# Mutating a minibinder against a DUF2716 domain-containing protein

The surface our binder covers mixes aspartates, histidines and aromatic side chains, spread over loops, strands and a stretch of helix. It belongs to a DUF2716 domain-containing protein from an unclassified Clostridium.

Target sequence, possibly a single domain of the protein: MDFIYELLDDEEYNYVWEYVYKNLDFKPNMKKNVVTFKIDKPYVIYDISQIEDENIDNSDVLIPKAFLNCIKKKEFIYALDWHHSCFKYNPRKKLPPTNERFLRVEDSRYLGGVYSAYFPAFYPDGDYYLFIVNTFEWGYLTHPWQKKIWVFGKKLIAEIEKIKNYIGFVRI

Starting binder, 81 residues long: SVNREVRRRRELGRRIEWETLERLEEAIPSLKSEEEALIALERVIDEVAKENGASREILTDEDLARARSIHIKQLREYLAQ

Co-folded model of the target and the binder:
């Protein structure tokens, strides 16, 4: 596959979000006492409330590498931003600098018609950013308000455990 | 740093977007048309931004496009039932 990331078409968009809502029992909420994800696979929750800028900078290098170490031939990652543009992502290619991670979209469905579709970050800076391999075997699910990240699937858990101190993740 | 400020502005913009959509959802039963819905959206965005010490400029063009799309979809779904 030759892309680094490309927009999901409507069919694939609906397909992956059905998995998120149904299989992960996703309950988006701003309230503290609502369970956000129900995960039937092995998982770990990390607190990210104390992350510093250096940790975020490290995560831009180390998280893609963790994904690369988990990904099988022909697999790709769903890179999801809740209610915003969502992508299929190939971690075998190097991401551009953070300020260049967008595509210009002309979409006649919206008033105004044109916008920048931004690739989601690994640090949840205002919304739920979710990264899930297309086989659904492992994933990286962020909560912007609780400052938590769920990592599921034994492969990805093992890779994140190796780097957690560099990226400021504190296991709960 | 500059990166920290960019992230802070992003977080604020998304908070304003979500607070706006929450208020608009409560108003759906009183809206009669897509035109009324778009007028309400423009008003509520400005109100919520102001309450948060900001202006609508904190929202990206994608945020605005998505807020419009979500609000119109909610109205259409309400009217279809």
């Amino acid at each position: 596959m030759d892309f680094i990331y490309e927009l999901l078409d409507d069919e694939e968009y609906n397909y992956v979000w059905e998995y998120v809502y149904k299989n992960l029992d996703f309950k988006p909420n701003m309230k503290k006492n609502v369970v956000t994800f129900k995960i039937d696979k092995p998982y770990v929750i990390y607190d990210i409330s104390q992350i510093e800028d250096e940790n975020i900078d490290n995560s831009d290098v180390l998280i893609p590498k963790a994904f690369l170490n988990c990904i099988k031939k022909k697999e790709f990652i769903y890179a999801l931003d809740w209610h915003h543009s969502c992508f299929k992502y190939n971690p075998r290619k190097k991401l551009p600098p953070t300020n260049e991670r967008f595509l210009r979209v002309e979409d006649s469905r919206y008033l105004g018609g044109v916008y920048s579709a931004y690739f989601p970050a690994f640090y949840p800076d205002g919304d739920y950013y979710l990264f899930i391999v297309n086989t659904f075997e492992w994933g990286y699910l962020t909560h912007p308000w609780q400052k938590k990240i769920w990592v599921f699937g034994k492969k990805l858990i093992a890779e994140i455990e190796k780097i957690k101190n560099y990226i400021g993740f504190v296991r709960i | 740093s500059v990166n920290r400020e960019v992230r802070r502005r992003r977080e604020l913009g998304r908070r304003i977007e979500w607070e706006t959509l929450e208020r608009l959802e409560e108003a759906i039963p009183s809206l009669k048309s897509e035109e009324e819905a778009l007028i309400a959206l423009e008003r509520v965005i400005d109100e919520v931004a102001k309450e948060n010490g900001a202006s609508r400029e904190i929202l990206t063009d994608e945020d605005l496009a998505r807020a419009r799309s979500i609000h119109i979809k909610q109205l259409r779904e309400y009217l279809a039932q």

All structures and binding outcomes here are computed, not measured.

The binder engages mainly through two helices. Helix 1 runs from target Asp53, past the loop carrying Asp125 and Asp127, to Trp82. Helix 3 lies against target His83, His84, Ser85, Tyr110 and Tyr115. We compare each mutant with the baseline, meaning the best design so far, on which that mutant is built.

## Tryptophan 18 to tyrosine

Predicted affinity after changing tryptophan 18 to tyrosine stands above that of the starting design. In helix 1, the tryptophan rests against target Trp82, His83, Asp127 and Trp145. Tyrosine keeps contact with Trp82 and Asp127 and adds a hydrogen bond to the latter. A hydroxyl-bearing ring probably suits this acidic spot better than a larger ring does. This mutant becomes the baseline.

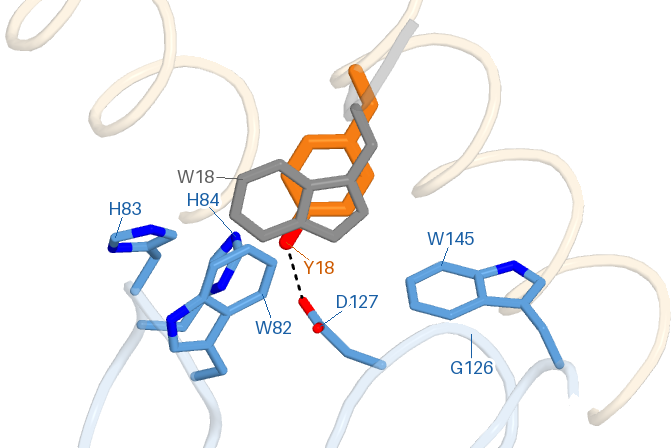
Tryptophan 18 to tyrosine, with the old side chain gray, the new one orange, and target Trp82, His83, Asp127 and Trp145 blue. These views use one predicted model apiece and draw its polar contacts as dashes; the text goes by what most predictions agree on, which may be fewer bonds.

## Arginine 7 to glutamate

In the model, changing arginine 7 to glutamate makes the binder less sticky toward the target. This helix 1 arginine forms a salt bridge with target Asp53 and touches Ile56 and Asp125. Glutamate retains only the Asp125 contact, and its negative charge is probably unwelcome between aspartates. We keep arginine.

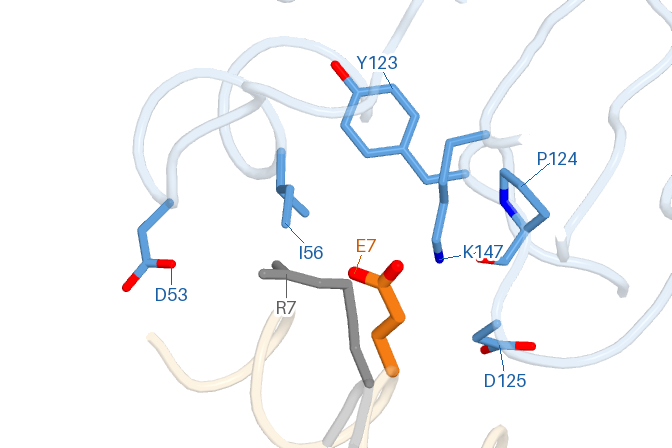
Arginine 7 to glutamate, beside target Asp53, Ile56 and Asp125.

## Glutamate 17 to lysine

With glutamate 17 changed to lysine, the binder is predicted to fall far short of the baseline. Locally the change looks attractive: this helix 1 position keeps its hydrogen bond to target His84 and gains a salt bridge with Asp127. Elsewhere, binder Asp61 loses its hydrogen bond to the target Ser116 backbone, and binder Arg66 leaves target Tyr110. Lysine might compete with binder Arg14 for Asp127, but the contacts do not clearly explain so large a drop.

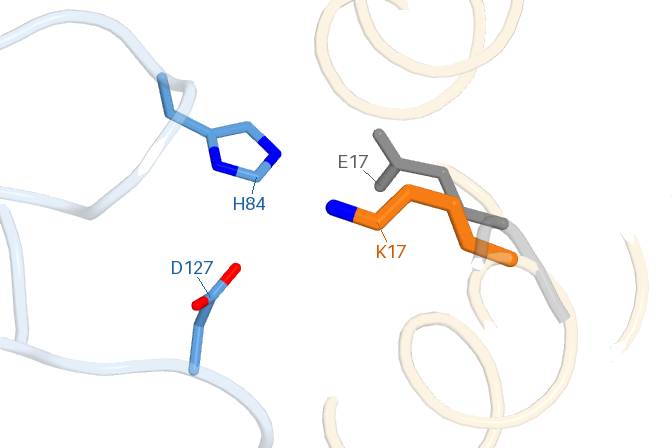
Glutamate 17 to lysine, near target His84 and Asp127.

## Arginine 14 to isoleucine

The computed outcome of arginine 14 to isoleucine is a large loss of binding. From helix 1, the arginine forms salt bridges with target Asp81 and Asp127, hydrogen-bonds to His84, and lies against His84 and Gly126. The mutant cannot be placed reliably on the target. A short hydrocarbon side chain can supply none of those polar interactions, which likely accounts for the loss.

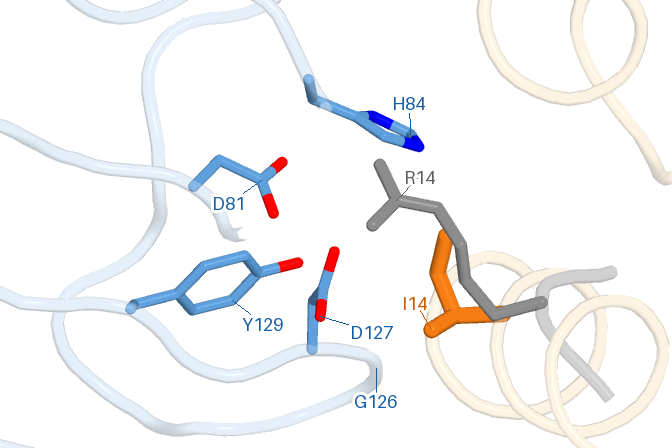
Arginine 14 to isoleucine, among target Asp81, His84, Gly126 and Asp127.

## Arginine 66 to serine

Modelled affinity after changing arginine 66 to serine lies below the baseline's. In helix 3, the arginine hydrogen-bonds to the backbone of target His83 and touches His83, His84 and Tyr110. Serine preserves only the hydrogen bond and the His84 contact. Binder Tyr18 gains contacts with target Trp82 and His83, while binder Asn3 loses a hydrogen bond to target Asp57. These mixed changes offer no clear cause, and serine is not kept.

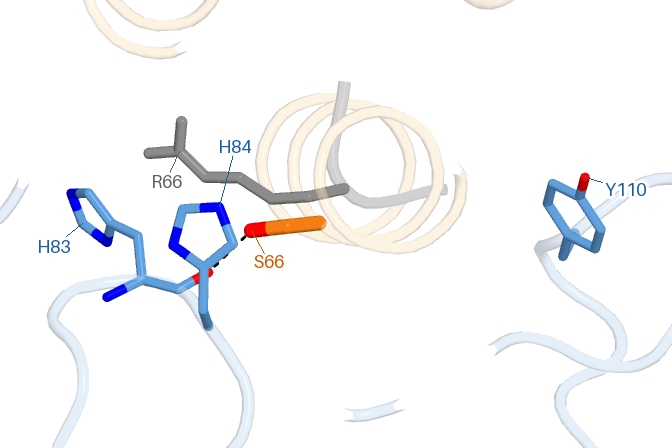
Arginine 66 to serine, facing target His83, His84 and Tyr110.

## Arginine 14 to lysine

Changing arginine 14 to lysine is predicted to leave the binder far less sticky. Lysine still reaches target His84, Gly126 and Asp127, but the salt bridge to Asp81 disappears. Binder Asn3, Arg7 and Glu17 also lose contacts. Positive charge alone seems insufficient: arginine's broad guanidinium group can span partners that lysine's compact amino group apparently cannot.

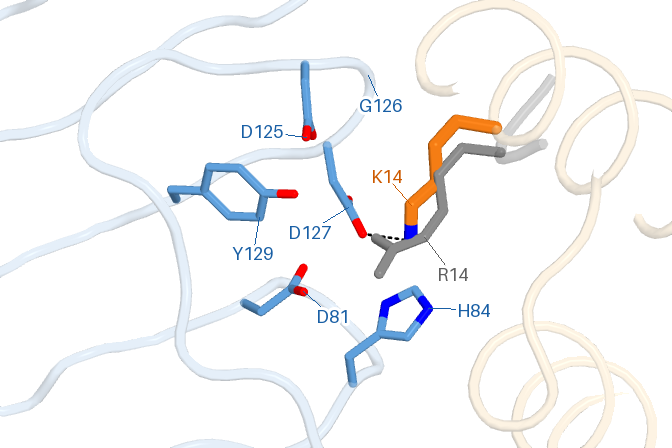
Arginine 14 to lysine, with target Asp81, His84, Gly126 and Asp127.

## Arginine 10 to valine

With arginine 10 changed to valine, the binder underperforms the baseline in predicted binding. Both side chains lean from helix 1 onto target Asp125, so the contacts do not explain the difference. Arginine may offer a general attraction to this acidic region even without a salt bridge.

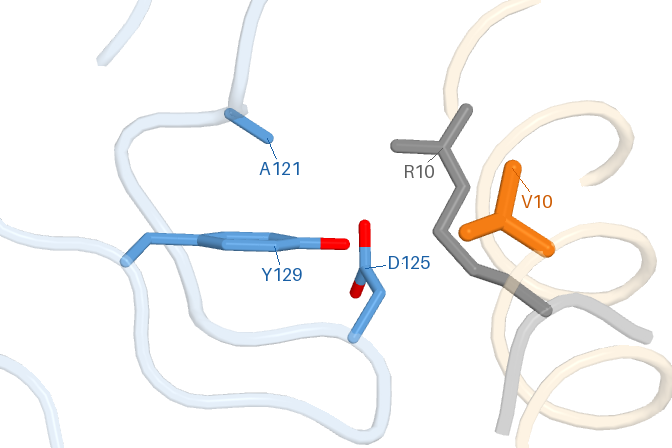
Arginine 10 to valine, near target Ala121, Asp125 and Tyr129.

## Glutamate 17 to valine

The predicted result of glutamate 17 to valine is no real change in binding. Valine gives up the hydrogen bond to target His84 and finds no lasting partner. Binder Asp61 loses its contacts with target Arg104, Tyr115 and Ser116, while binder Tyr18 picks up target His83. The glutamate's hydrogen bond thus appears dispensable, suggesting that lysine's penalty here comes from what lysine introduces. The baseline stays as it is.

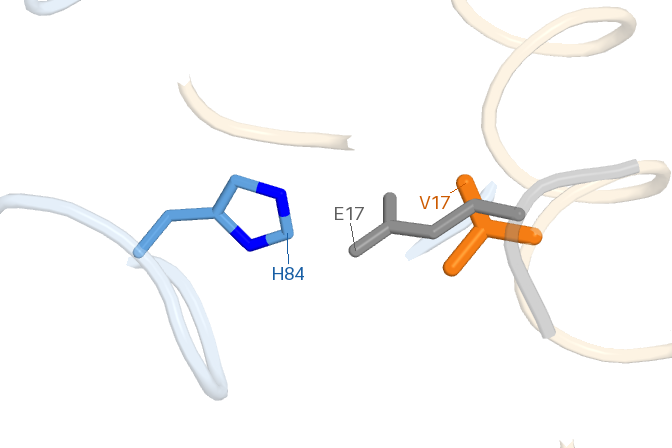
Glutamate 17 to valine, next to target His84.

## Arginine 10 to leucine

Computed affinity after changing arginine 10 to leucine falls far below the baseline's. Where arginine rests against target Asp125, leucine only grazes it. Leucine is larger than valine yet fares worse, so extra hydrophobic bulk seems a poor substitute for a long, charged side chain.

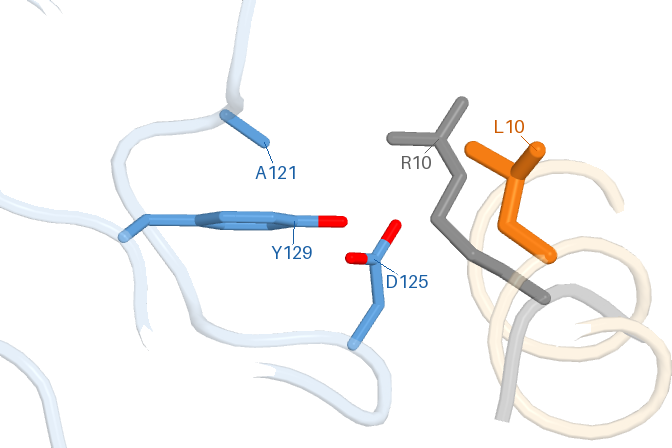
Arginine 10 to leucine, beside target Ala121, Asp125 and Tyr129.

## Arginine 10 to glycine

In the model, arginine 10 to glycine renders the binder much less sticky, and no trustworthy arrangement of the complex emerges. Glycine removes the side chain that meets target Asp125. Its flexibility may also destabilize helix 1, which positions the neighboring interface residues.

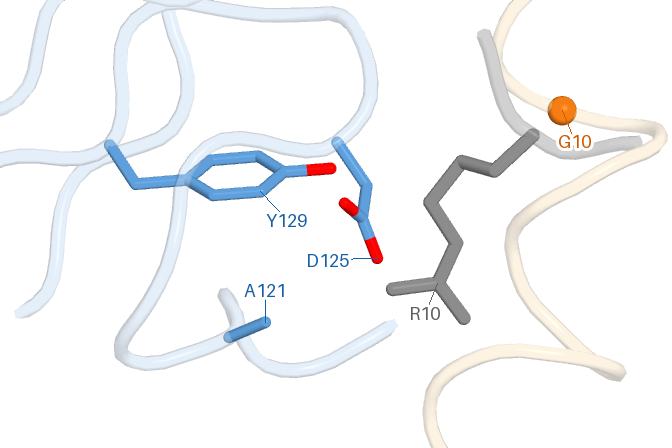
Arginine 10 to glycine, with target Ala121, Asp125 and Tyr129.

## Arginine 66 to alanine

With arginine 66 changed to alanine, the binder is predicted to outperform the baseline. Alanine touches only target His84, giving up Tyr110 and His83, including the backbone hydrogen bond. As with serine, binder Asn3 loses its bond to target Asp57.

Lost contacts do not explain a gain, and simply removing arginine cannot be the whole reason, since serine does that too. Alanine favors a helix more than serine does and has no polar group to strip of water, so it may fit here at less cost. The new baseline carries Tyr18 and Ala66.

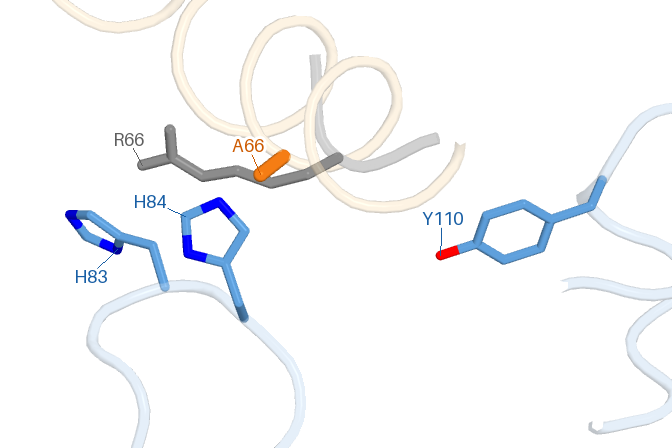
Arginine 66 to alanine, facing target His83, His84 and Tyr110.

## Glutamate 11 to arginine

The modelled outcome of glutamate 11 to arginine is a large loss of binding. This helix 1 glutamate forms a salt bridge with target Lys147, and its backbone hydrogen-bonds to that of target Asp125. Arginine still touches Asp125 but loses these polar links, and binder Glu62 loses its bond to the target Tyr118 backbone. Repulsion from Lys147 is a likely cause: even a largely acidic surface has positive spots.

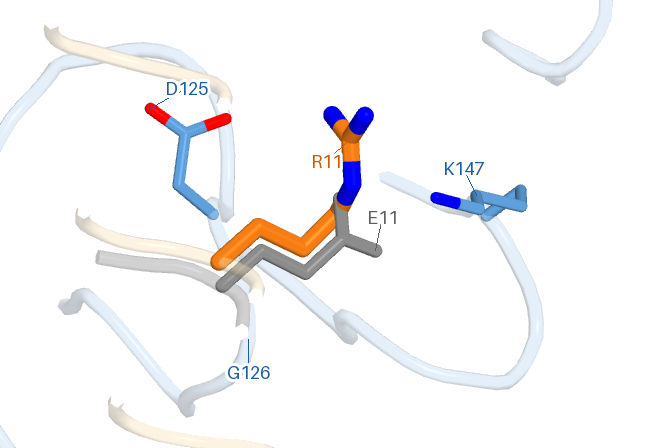
Glutamate 11 to arginine, near target Asp125, Gly126 and Lys147.

## Glutamate 62 to arginine

Expected affinity after changing glutamate 62 to arginine is far below the baseline's. From helix 3, glutamate nestles among target His84, Tyr115 and Ala117, hydrogen-bonding to the Ser85 side chain and the backbones of Ser85 and Tyr118. The mutant has no dependable bound structure to inspect. Arginine is probably too long for this niche, and its side chain cannot take over as a hydrogen bond acceptor.

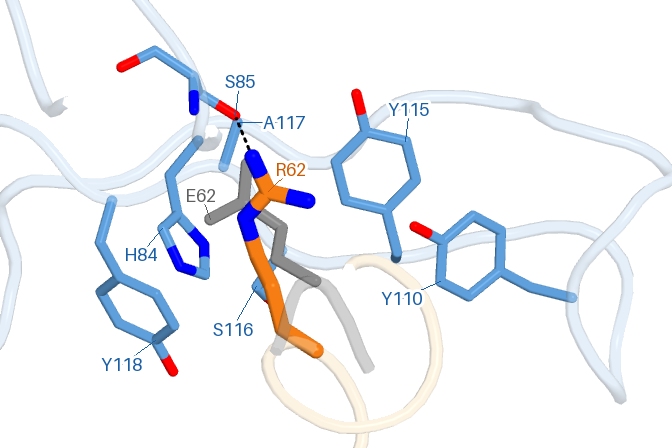
Glutamate 62 to arginine, among target His84, Ser85, Tyr115, Ala117 and Tyr118.

## Arginine 14 to lysine, alongside Ala66

On the current baseline, arginine 14 to lysine again makes the binder far less sticky in the prediction. This time the model cannot settle on how the binder sits. The result reinforces the inference that reaching target Asp81 and Asp127 together takes arginine's shape as well as its charge.

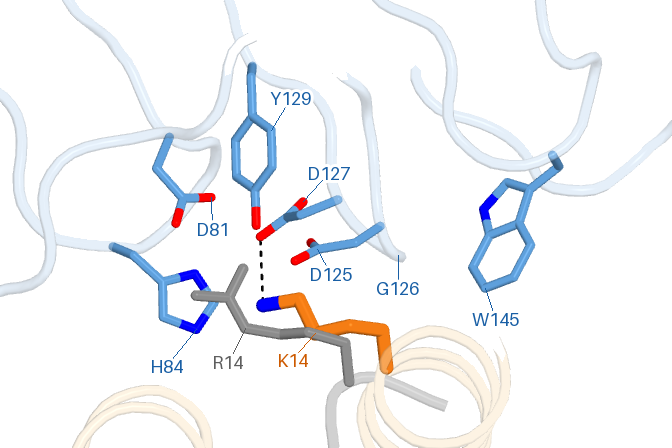
Arginine 14 to lysine, beside target Asp81, His84, Asp127 and Trp145.

## Arginine 4 to tyrosine

With arginine 4 changed to tyrosine, the binder trails the baseline in computed binding. Near the start of helix 1, a salt bridge with target Asp53 gives way to simple contact. Binder Val6 newly touches target Thr98 and Asn99, while binder Glu62 settles against target Ser85 but loses its bond to the Tyr118 backbone. The added packing apparently does not repay the lost polar interactions.

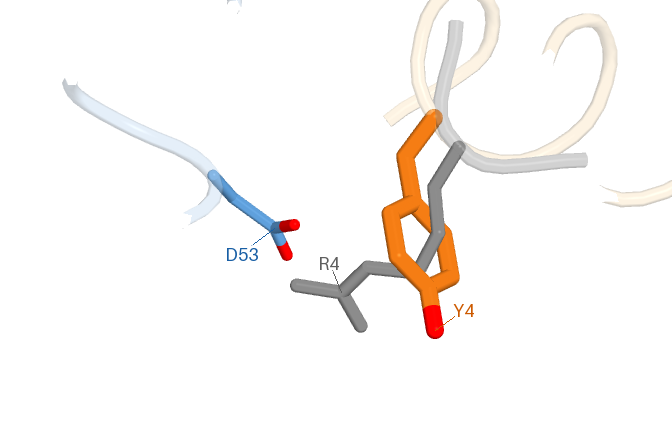
Arginine 4 to tyrosine, next to target Asp53.

## Glutamate 62 to histidine

The predicted outcome of glutamate 62 to histidine is essentially unchanged binding. Histidine keeps the hydrogen bonds to target Ser85, loses the one to Tyr118, and extends the packing to Ser85, Tyr110 and Ser116. Binder Ser69 also gains a hydrogen bond to the target Leu111 backbone. This niche seems to need fit and hydrogen bonding more than negative charge. With no clear gain, the baseline keeps glutamate.

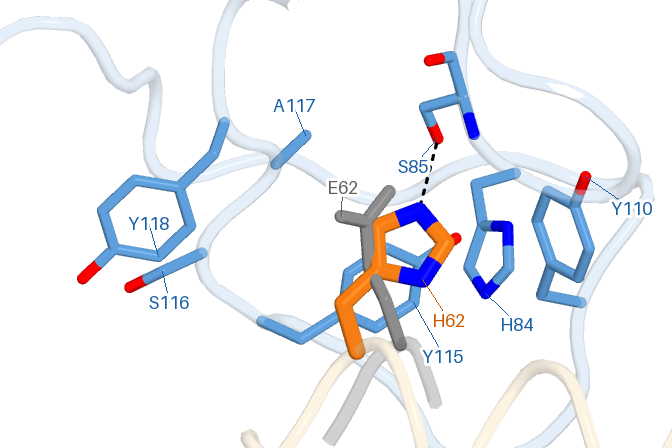
Glutamate 62 to histidine, among target His84, Ser85, Tyr110, Tyr115 and Tyr118.

## Arginine 7 to glutamate, alongside Ala66

Predicted affinity after changing arginine 7 to glutamate again stands below the baseline's. The salt bridge to target Asp53 and the contact with Ile56 vanish, leaving only Asp125. Binder Arg4 gains a hydrogen bond to the target Ile51 backbone, which seems too little to offset the charge reversal.

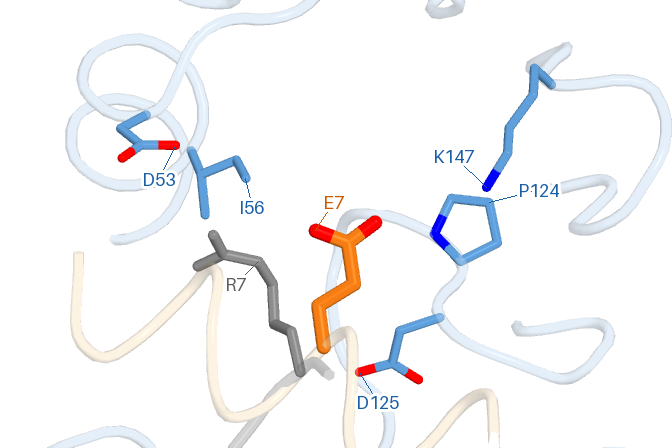
Arginine 7 to glutamate, with target Asp53, Ile56, Asp125 and Lys147.

## The design with Tyr18 and Ala66

The best design combines tryptophan 18 to tyrosine with arginine 66 to alanine. It is predicted to bind far better than the starting design, and its interface is modelled with confidence.

Final sequence: SVNREVRRRRELGRRIEYETLERLEEAIPSLKSEEEALIALERVIDEVAKENGASREILTDEDLAAARSIHIKQLREYLAQ

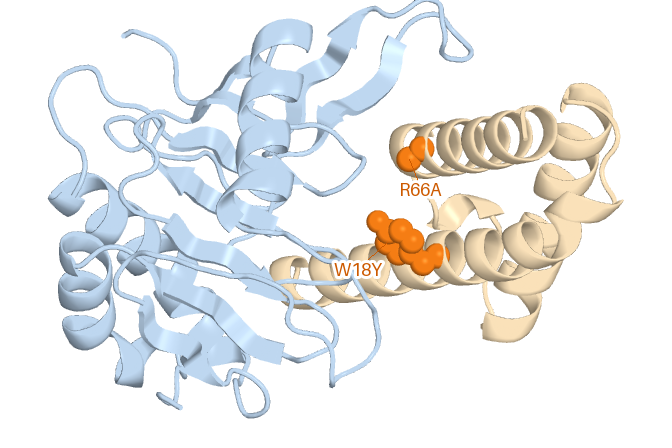
The whole final complex, with the target pale blue, the binder pale orange, and binder Tyr18 and Ala66 as orange spheres.

## What this target wants from a binder

Along helix 1, the predictions favor charges matched to individual target residues. Binder Arg14 is central, spanning target Asp81 and Asp127, and even lysine substitutes poorly. Binder Arg4 and Arg7 pair with target Asp53, binder Arg10 lies against target Asp125, and binder Glu11 complements target Lys147. At binder position 18, they favor tyrosine, an aromatic ring that also hydrogen-bonds to target Asp127.

On helix 3, they favor glutamate or histidine at position 62, each able to hydrogen-bond to target Ser85. At position 66, small, nonpolar alanine is preferred over arginine or serine.

The predictions argue against reversing the charge at binder positions 7, 11, 17 or 62, although position 17 tolerates valine. They also disfavor tyrosine at position 4, aliphatic side chains at 10 or 14, and glycine at 10. Overall, they reward side chains that suit their immediate surroundings more consistently than side chains that merely add contacts.